Mutations in a minibinder designed against Streptomyces galbus adenine phosphoribosyltransferase

The starting design is a 71-residue minibinder that lays three strands and two helices against adenine phosphoribosyltransferase from Streptomyces galbus. All structures and binding outcomes here are computer predictions, not measurements.

Target sequence: MTELANIPELLASRIRDVADYPEPGVMFKDITPLLADPVAFTALTDTLAAGRRRHPRTKVVGLEARGFILGAPVAVRAGLGFIPVRKAGKLPGATLSQAYDLEYGSAEIEVHAEDLAAGDRVLIVDDVLATGGTAEAAIQLIRRAGAEVCGLAVLMELGFLGGRARLEPILDGAPLEALLQV

Starting binder sequence: KEIIIIGIKGFDYIHIYVKHERNNRHYEFDFKGPIDDPEFRKALRELVKAETEEEEDKALRKLNEVLERYR

Predicted structure:
Amino acid sequence: MTELANIPELLASRIRDVADYPEPGVMFKDITPLLADPVAFTALTDTLAAGRRRHPRTKVVGLEARGFILGAPVAVRAGLGFIPVRKAGKLPGATLSQAYDLEYGSAEIEVHAEDLAAGDRVLIVDDVLATGGTAEAAIQLIRRAGAEVCGLAVLMELGFLGGRARLEPILDGAPLEALLQV
Amino acid sequence: KEIIIIGIKGFDYIHIYVKHERNNRHYEFDFKGPIDDPEFRKALRELVKAETEEEEDKALRKLNEVLERYR
Repeated sequence: MTELANIPELLASRIRDVADYPEPGVMFKDITPLLADPVAFTALTDTLAAGRRRHPRTKVVGLEARGFILGAPVAVRAGLGFIPVRKAGKLPGATLSQAYDLEYGSAEIEVHAEDLAAGDRVLIVDDVLATGGTAEAAIQLIRRAGAEVCGLAVLMELGFLGGRARLEPILDGAPLEALLQV
Repeated sequence: KEIIIIGIKGFDYIHIYVKHERNNRHYEFDFKGPIDDPEFRKALRELVKAETEEEEDKALRKLNEVLERYR
């Protein structure tokens, strides 16, 4: 399967830094090489899918949009259903929604009203933990749907933005796992 | 300061982060539009050039105006 000792190193080696893109003075971190490398992508998927006996799961929720790309393979690998949570107005049919504040303005996410219920235990998957605002809204949304949040797993944590500290009290003992630190 | 974008090159839906070395003026934004949008790129150039808090605040507000068009 994968080499256990160096998974974060393997994953980091497959994120391509593109300097001065799209403008001079900007660093673009491109995760395409990670997704395109079957060894790295499998290692990522296996690692995010790994369960803990104290936190059994029934569903994976992926947060729009790269959480869809990462969350769906994780769900398949873990033998679970996959549920998208995305920006409001994008899902057909009846939805449950949750608003949250941004630095400038507000945003709203939604999930299909019938996709989550009591007895569901959700692992949330996304590519990046930044300020934690979207993840916090997702946790609230999932709980309002009657489900439990049993974990949050991301590829990359931007520690300077403080998302972990924001989310840990809200997660109420559910693990927050990040494979890479920036 | 560092301006970092994380994403899939050629794919809309990117994360934009501003990290400062010596203060707590860190920001994140989501952009759902095309990365080659000329007003987006102009706002980024202004943010890169900003040297004072006032210039930076102005550039961030302009950036947010562009982001809001693609909510």

The binder's first strand pairs with the target backbone at M27, K29 and I31. The following loop lies by target A65 and R66, while the second and third strands reach target V128, A130, T131 and F160. The first helix covers the target loop around E23, and the second meets target Y104. Each variant mutates the current lead, initially the starting design, and is compared with it.

The first variant, K to P at position 9 in the loop after the first strand, is disfavored by the calculation. Proline touches target F28 and D30, but loses the lysine's packing on target Y21. Lacking an amide hydrogen, it also gives up the backbone hydrogen bond to D30, which may contribute to the setback.

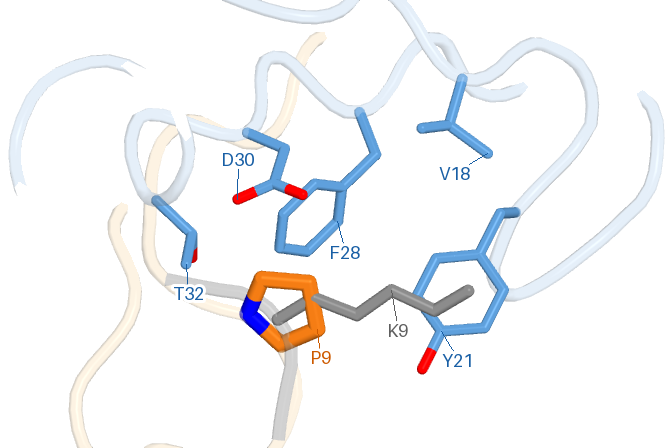
K to P at position 9 near target Y21, F28 and D30, with the old side chain gray, the new one orange and target residues blue. In every panel, a dashed line is a polar contact in that particular model; the description keeps to bonds found in a majority of the models.

Combining R to Y at position 41 with V to I at position 48, both in the first helix, is strongly disfavored. Tyrosine rests on target P22 and E23 without the arginine's salt bridge to E23 or hydrogen bond to P22. Position 48 shifts from target G25 to V26, and binder E28 loses its hydrogen bonds to target T131. The lost polar contacts are plausible causes.

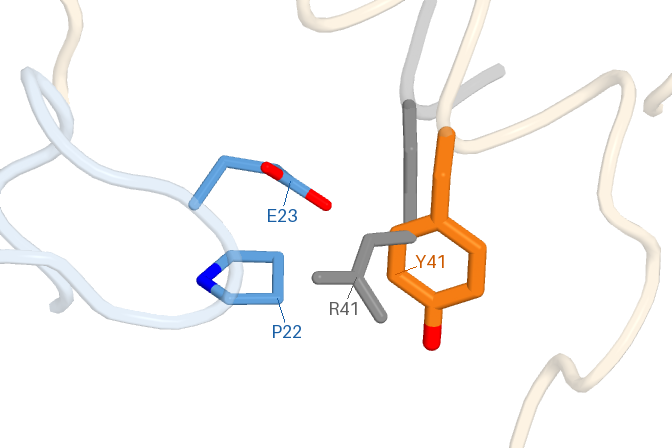
R to Y at position 41, beside target P22 and E23.

The calculation favors Y to D at position 13, in the loop before the second strand. The tyrosine lay against target E64 and A65. Aspartate keeps the backbone hydrogen bond to target R66, adds a salt bridge to that arginine and hydrogen-bonds to the A65 backbone. A small acid appears to suit this site better than a ring, and the variant becomes the current lead.

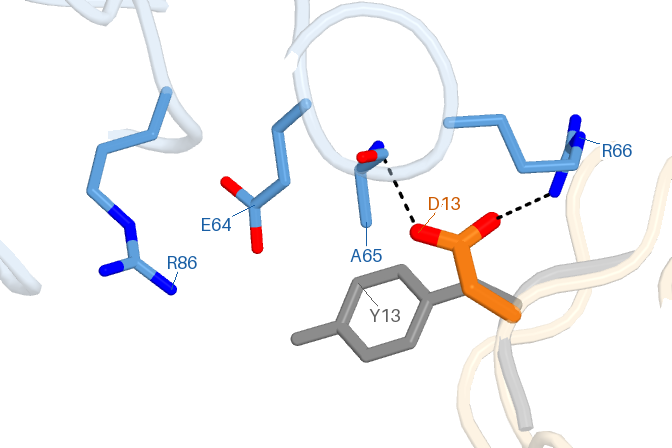
Y to D at position 13, with target E64, A65 and R66.

R to I at position 45 together with V to P at position 48 is disfavored. Isoleucine still touches target E23 but cannot form the arginine's salt bridge. Proline preserves the contact with target G25, though it may strain the first helix. Either change could be responsible.

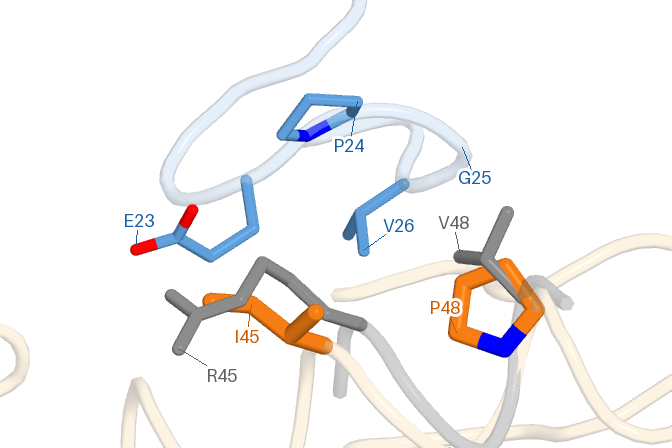
R to I at position 45 and V to P at position 48, along target E23 to V26.

K to P at position 9, now made in the lead carrying D13, is again disfavored. As before, the loop gives up its contact with target Y21 and its backbone hydrogen bond to target D30. New hydrogen bonds from binder H15 to target R66 and D127 evidently do not compensate.

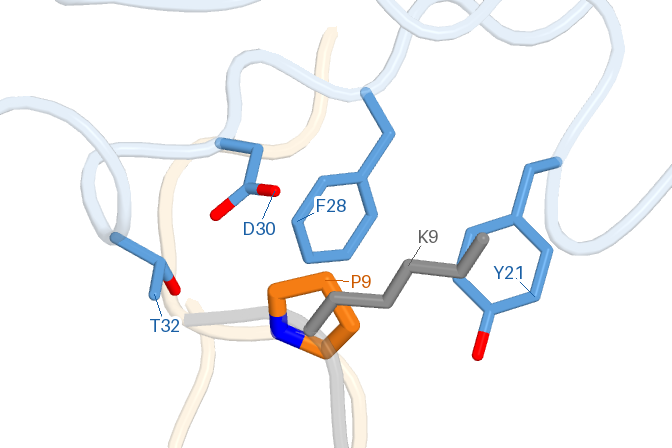
K to P at position 9, near target Y21, F28 and D30.

A variant with R to D at position 41 and N to F at position 64, one in each helix, is heavily disfavored. The model cannot place it reliably, so its contacts are unknown. In the lead, R41 pairs with target E23 and N64 lies on target Y104. Repulsion between the new aspartate and E23 is one possible explanation.

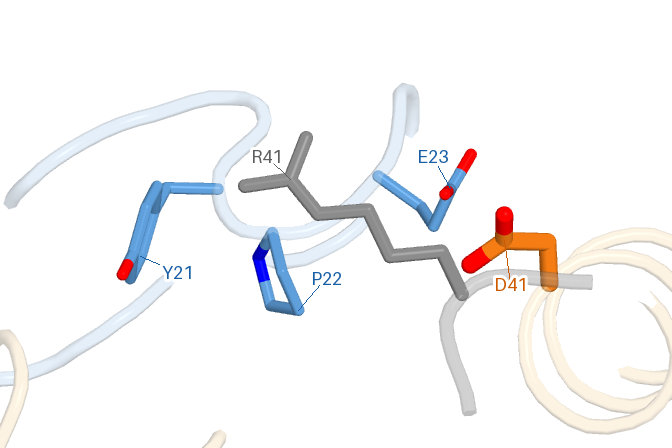
R to D at position 41, with target Y21, P22 and E23.

Pairing K to P at position 9 with I to Y at position 14, in the second strand, is favored. The isoleucine only grazed target F28 and R66, whereas tyrosine packs against F28. Binder F11 also settles on R66. Since the proline alone was disfavored in the same lead, the gain points to the tyrosine and its aromatic contact, at least alongside P9. Both mutations are carried forward.

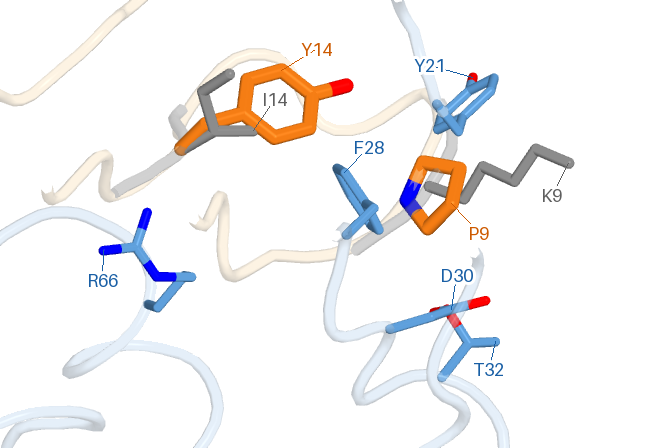
K to P at position 9 and I to Y at position 14, around target F28, D30 and R66.

The calculation strongly disfavors R to E at position 41 combined with V to F at position 48. The salt bridge to target E23 gives way to two neighboring negative charges. Phenylalanine spreads from target G25 onto P24, while binder I35 loses target Y21 and P22. Both charge repulsion and added bulk could unsettle the first helix on this loop.

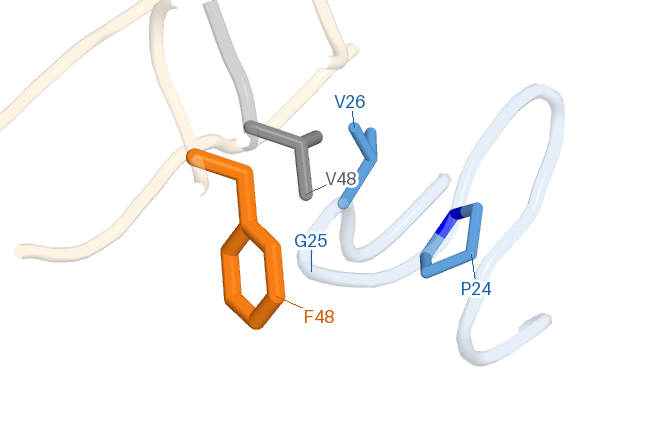
V to F at position 48, against target P24, G25 and V26.

I to R at position 5, in the first strand, with E to R at position 28, in the third, is also disfavored by a wide margin. No dependable binding arrangement emerges. In the lead, I5 sits on the nonpolar target residues V26 and F28, and E28 hydrogen-bonds to target T131. A long, positive side chain may fit poorly at either site.

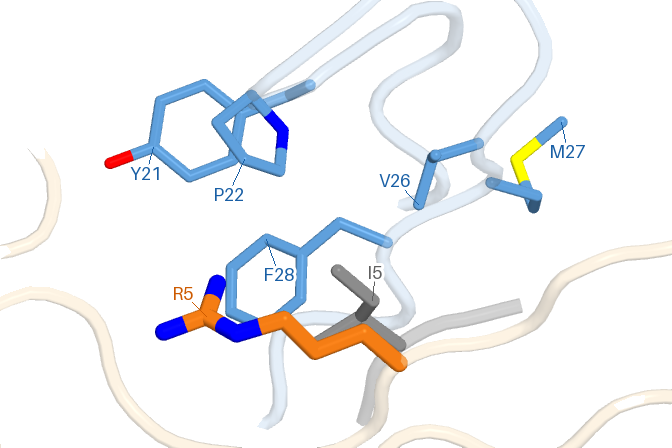
I to R at position 5, near target P22, V26 and F28.

Changing Y to F at position 14 and L to M at position 60, in the second helix, is disfavored. Phenylalanine still meets target F28, and methionine takes over the leucine's contact with target Y104. The tyrosine hydroxyl or the leucine's shape may matter, but the contacts do not explain the result.

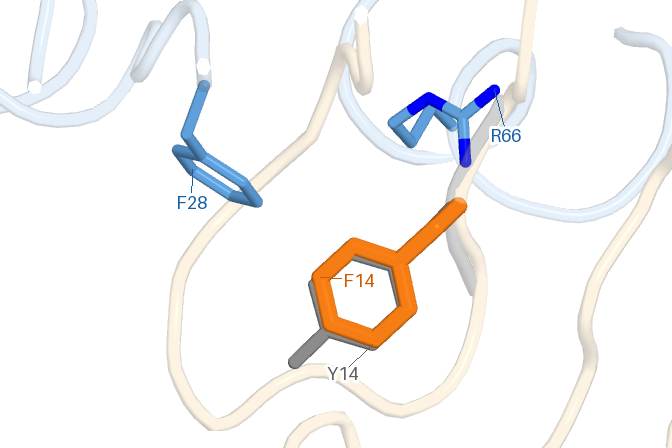
Y to F at position 14, with target F28 and R66.

Y to E at position 14 plus R to V at position 71, the binder's C-terminus, is strongly disfavored. Glutamate stays against target F28, putting a charge where an aromatic ring had been, which is probably a poorer match. The terminal backbone hydrogen bond moves from target K87 to K90, which the valine also touches. The two effects cannot be separated.

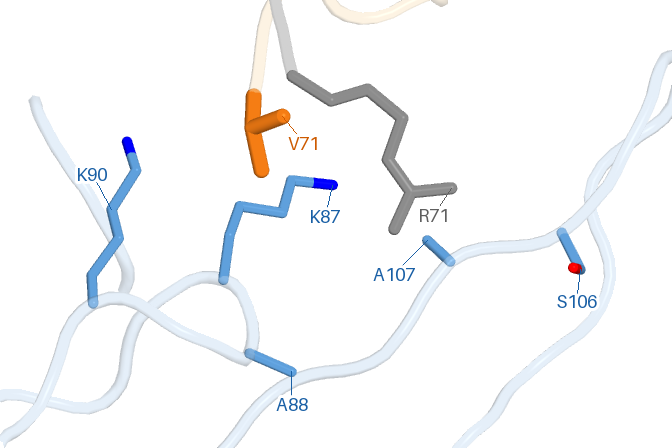
R to V at position 71, near target K87 and K90.

The variant with Y to W at position 14 and L to Q at position 60 is sharply disfavored. Contacts with target F28 and Y104, respectively, persist, but binder F11 leaves target R66 and binder Y17 leaves target F160. The larger ring may shift its neighbors, and polar glutamine may be a poorer partner for Y104.

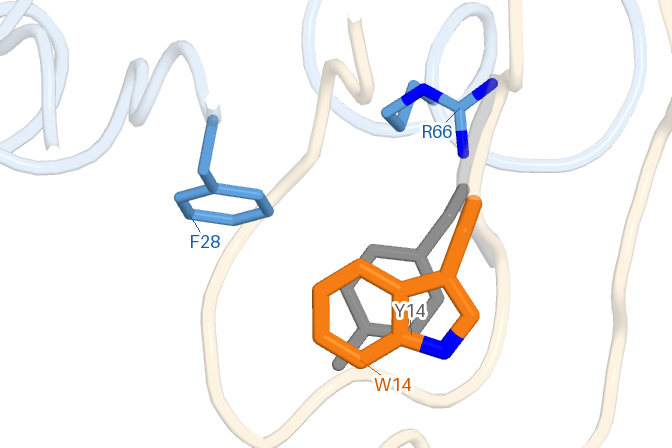
Y to W at position 14, beside target F28 and R66.

E to Q at position 2, in the first strand, together with H to K at position 15, in the second, is favored. Neither residue at position 2 makes lasting contact with the target. Histidine touched target V128, and the longer lysine reaches A130 as well. Binder I4 and I5 pick up target M27 and P22, respectively, although binder D13 now lies near the like-charged target E64. The extra packing may help, but neither mutation is tested alone. Both enter the current lead.

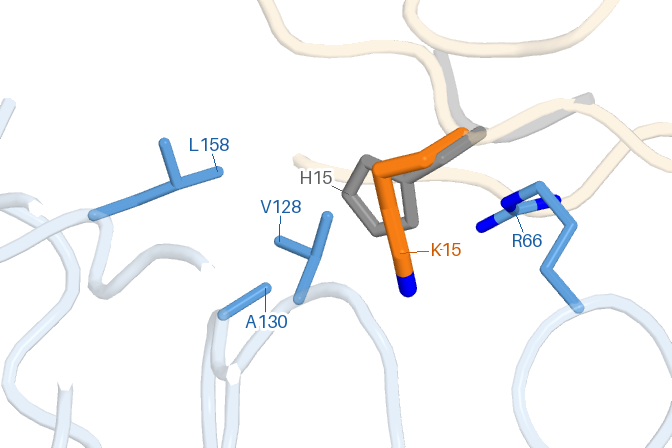
H to K at position 15, with target V128, A130 and L158.

The calculation strongly disfavors K to L at position 19, in the second strand, with L to Y at position 44, in the first helix. The shorter leucine loses the lysine's contact with target F160. Tyrosine keeps target V26 but loses P22 and E23, and binder K15 comes away from target V128 and A130. Too little reach at one site or too much bulk at the other could account for this.

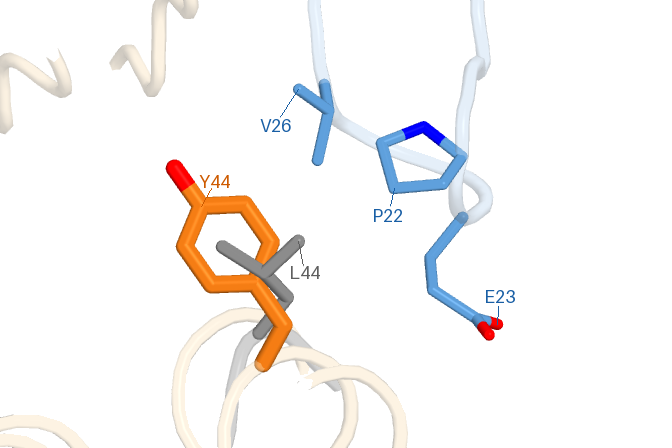
L to Y at position 44, by target P22, E23 and V26.

K to R at position 19 with K to M at position 32, in the loop after the third strand, leaves the prediction essentially unchanged. Arginine lies on target F160 as lysine did, consistent with a long side chain serving there. Methionine packs against target E64, which the lysine only brushed, with no evident net benefit. The current lead stays.

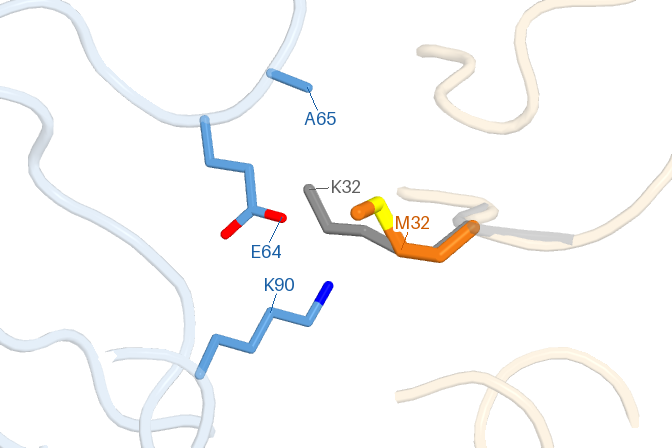
K to M at position 32, near target E64, A65 and K90.

I to Y at position 5 combined with N to S at position 64 is heavily disfavored. Tyrosine retains the strand pairing and the packing on target P22, V26 and F28, and serine still touches target Y104. Crowding by the ring is conceivable, but the contacts offer no clear reason.

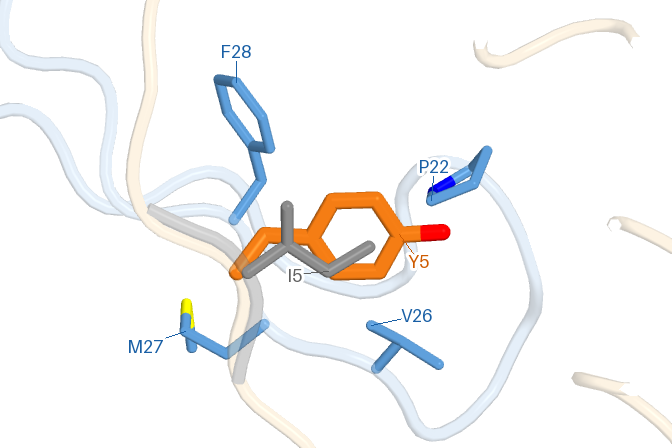
I to Y at position 5, among target P22, V26, M27 and F28.

The best design overall carries Q2, P9, D13, Y14 and K15. The calculation favors it over the start by a large margin and models its interface with confidence.

Final binder sequence: KQIIIIGIPGFDDYKIYVKHERNNRHYEFDFKGPIDDPEFRKALRELVKAETEEEEDKALRKLNEVLERYR

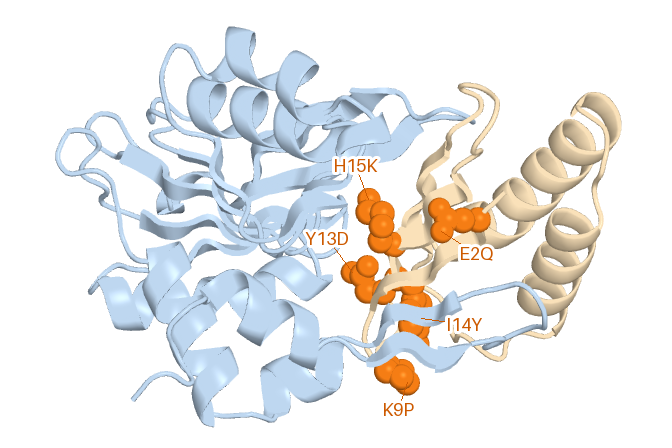
The final complex, with the target pale blue, the binder pale orange and side chains that differ from the start as orange spheres.

The predictions favor a binder whose positions 3 to 7 pair with the target backbone at M27, K29 and I31, with isoleucine at position 5 against target V26 and F28. The best-supported gains are a small acid at position 13, facing target R66, and tyrosine at position 14, on target F28. Evidence from paired mutations also supports arginines at positions 41 and 45 for target E23, compact aliphatic residues at 44 and 48, and lysine at 15 over target V128 and A130. It likewise suggests keeping a long side chain at 19 for target F160, glutamate at 28 for target T131, and binder L60 and N64 against target Y104.

The predictions argue against proline at position 9 on its own and, with less certainty about the individual mutations, against removing or reversing the positive charges facing target E23, placing large side chains at positions 5, 44 or 48, and replacing binder Y14, even with another aromatic residue.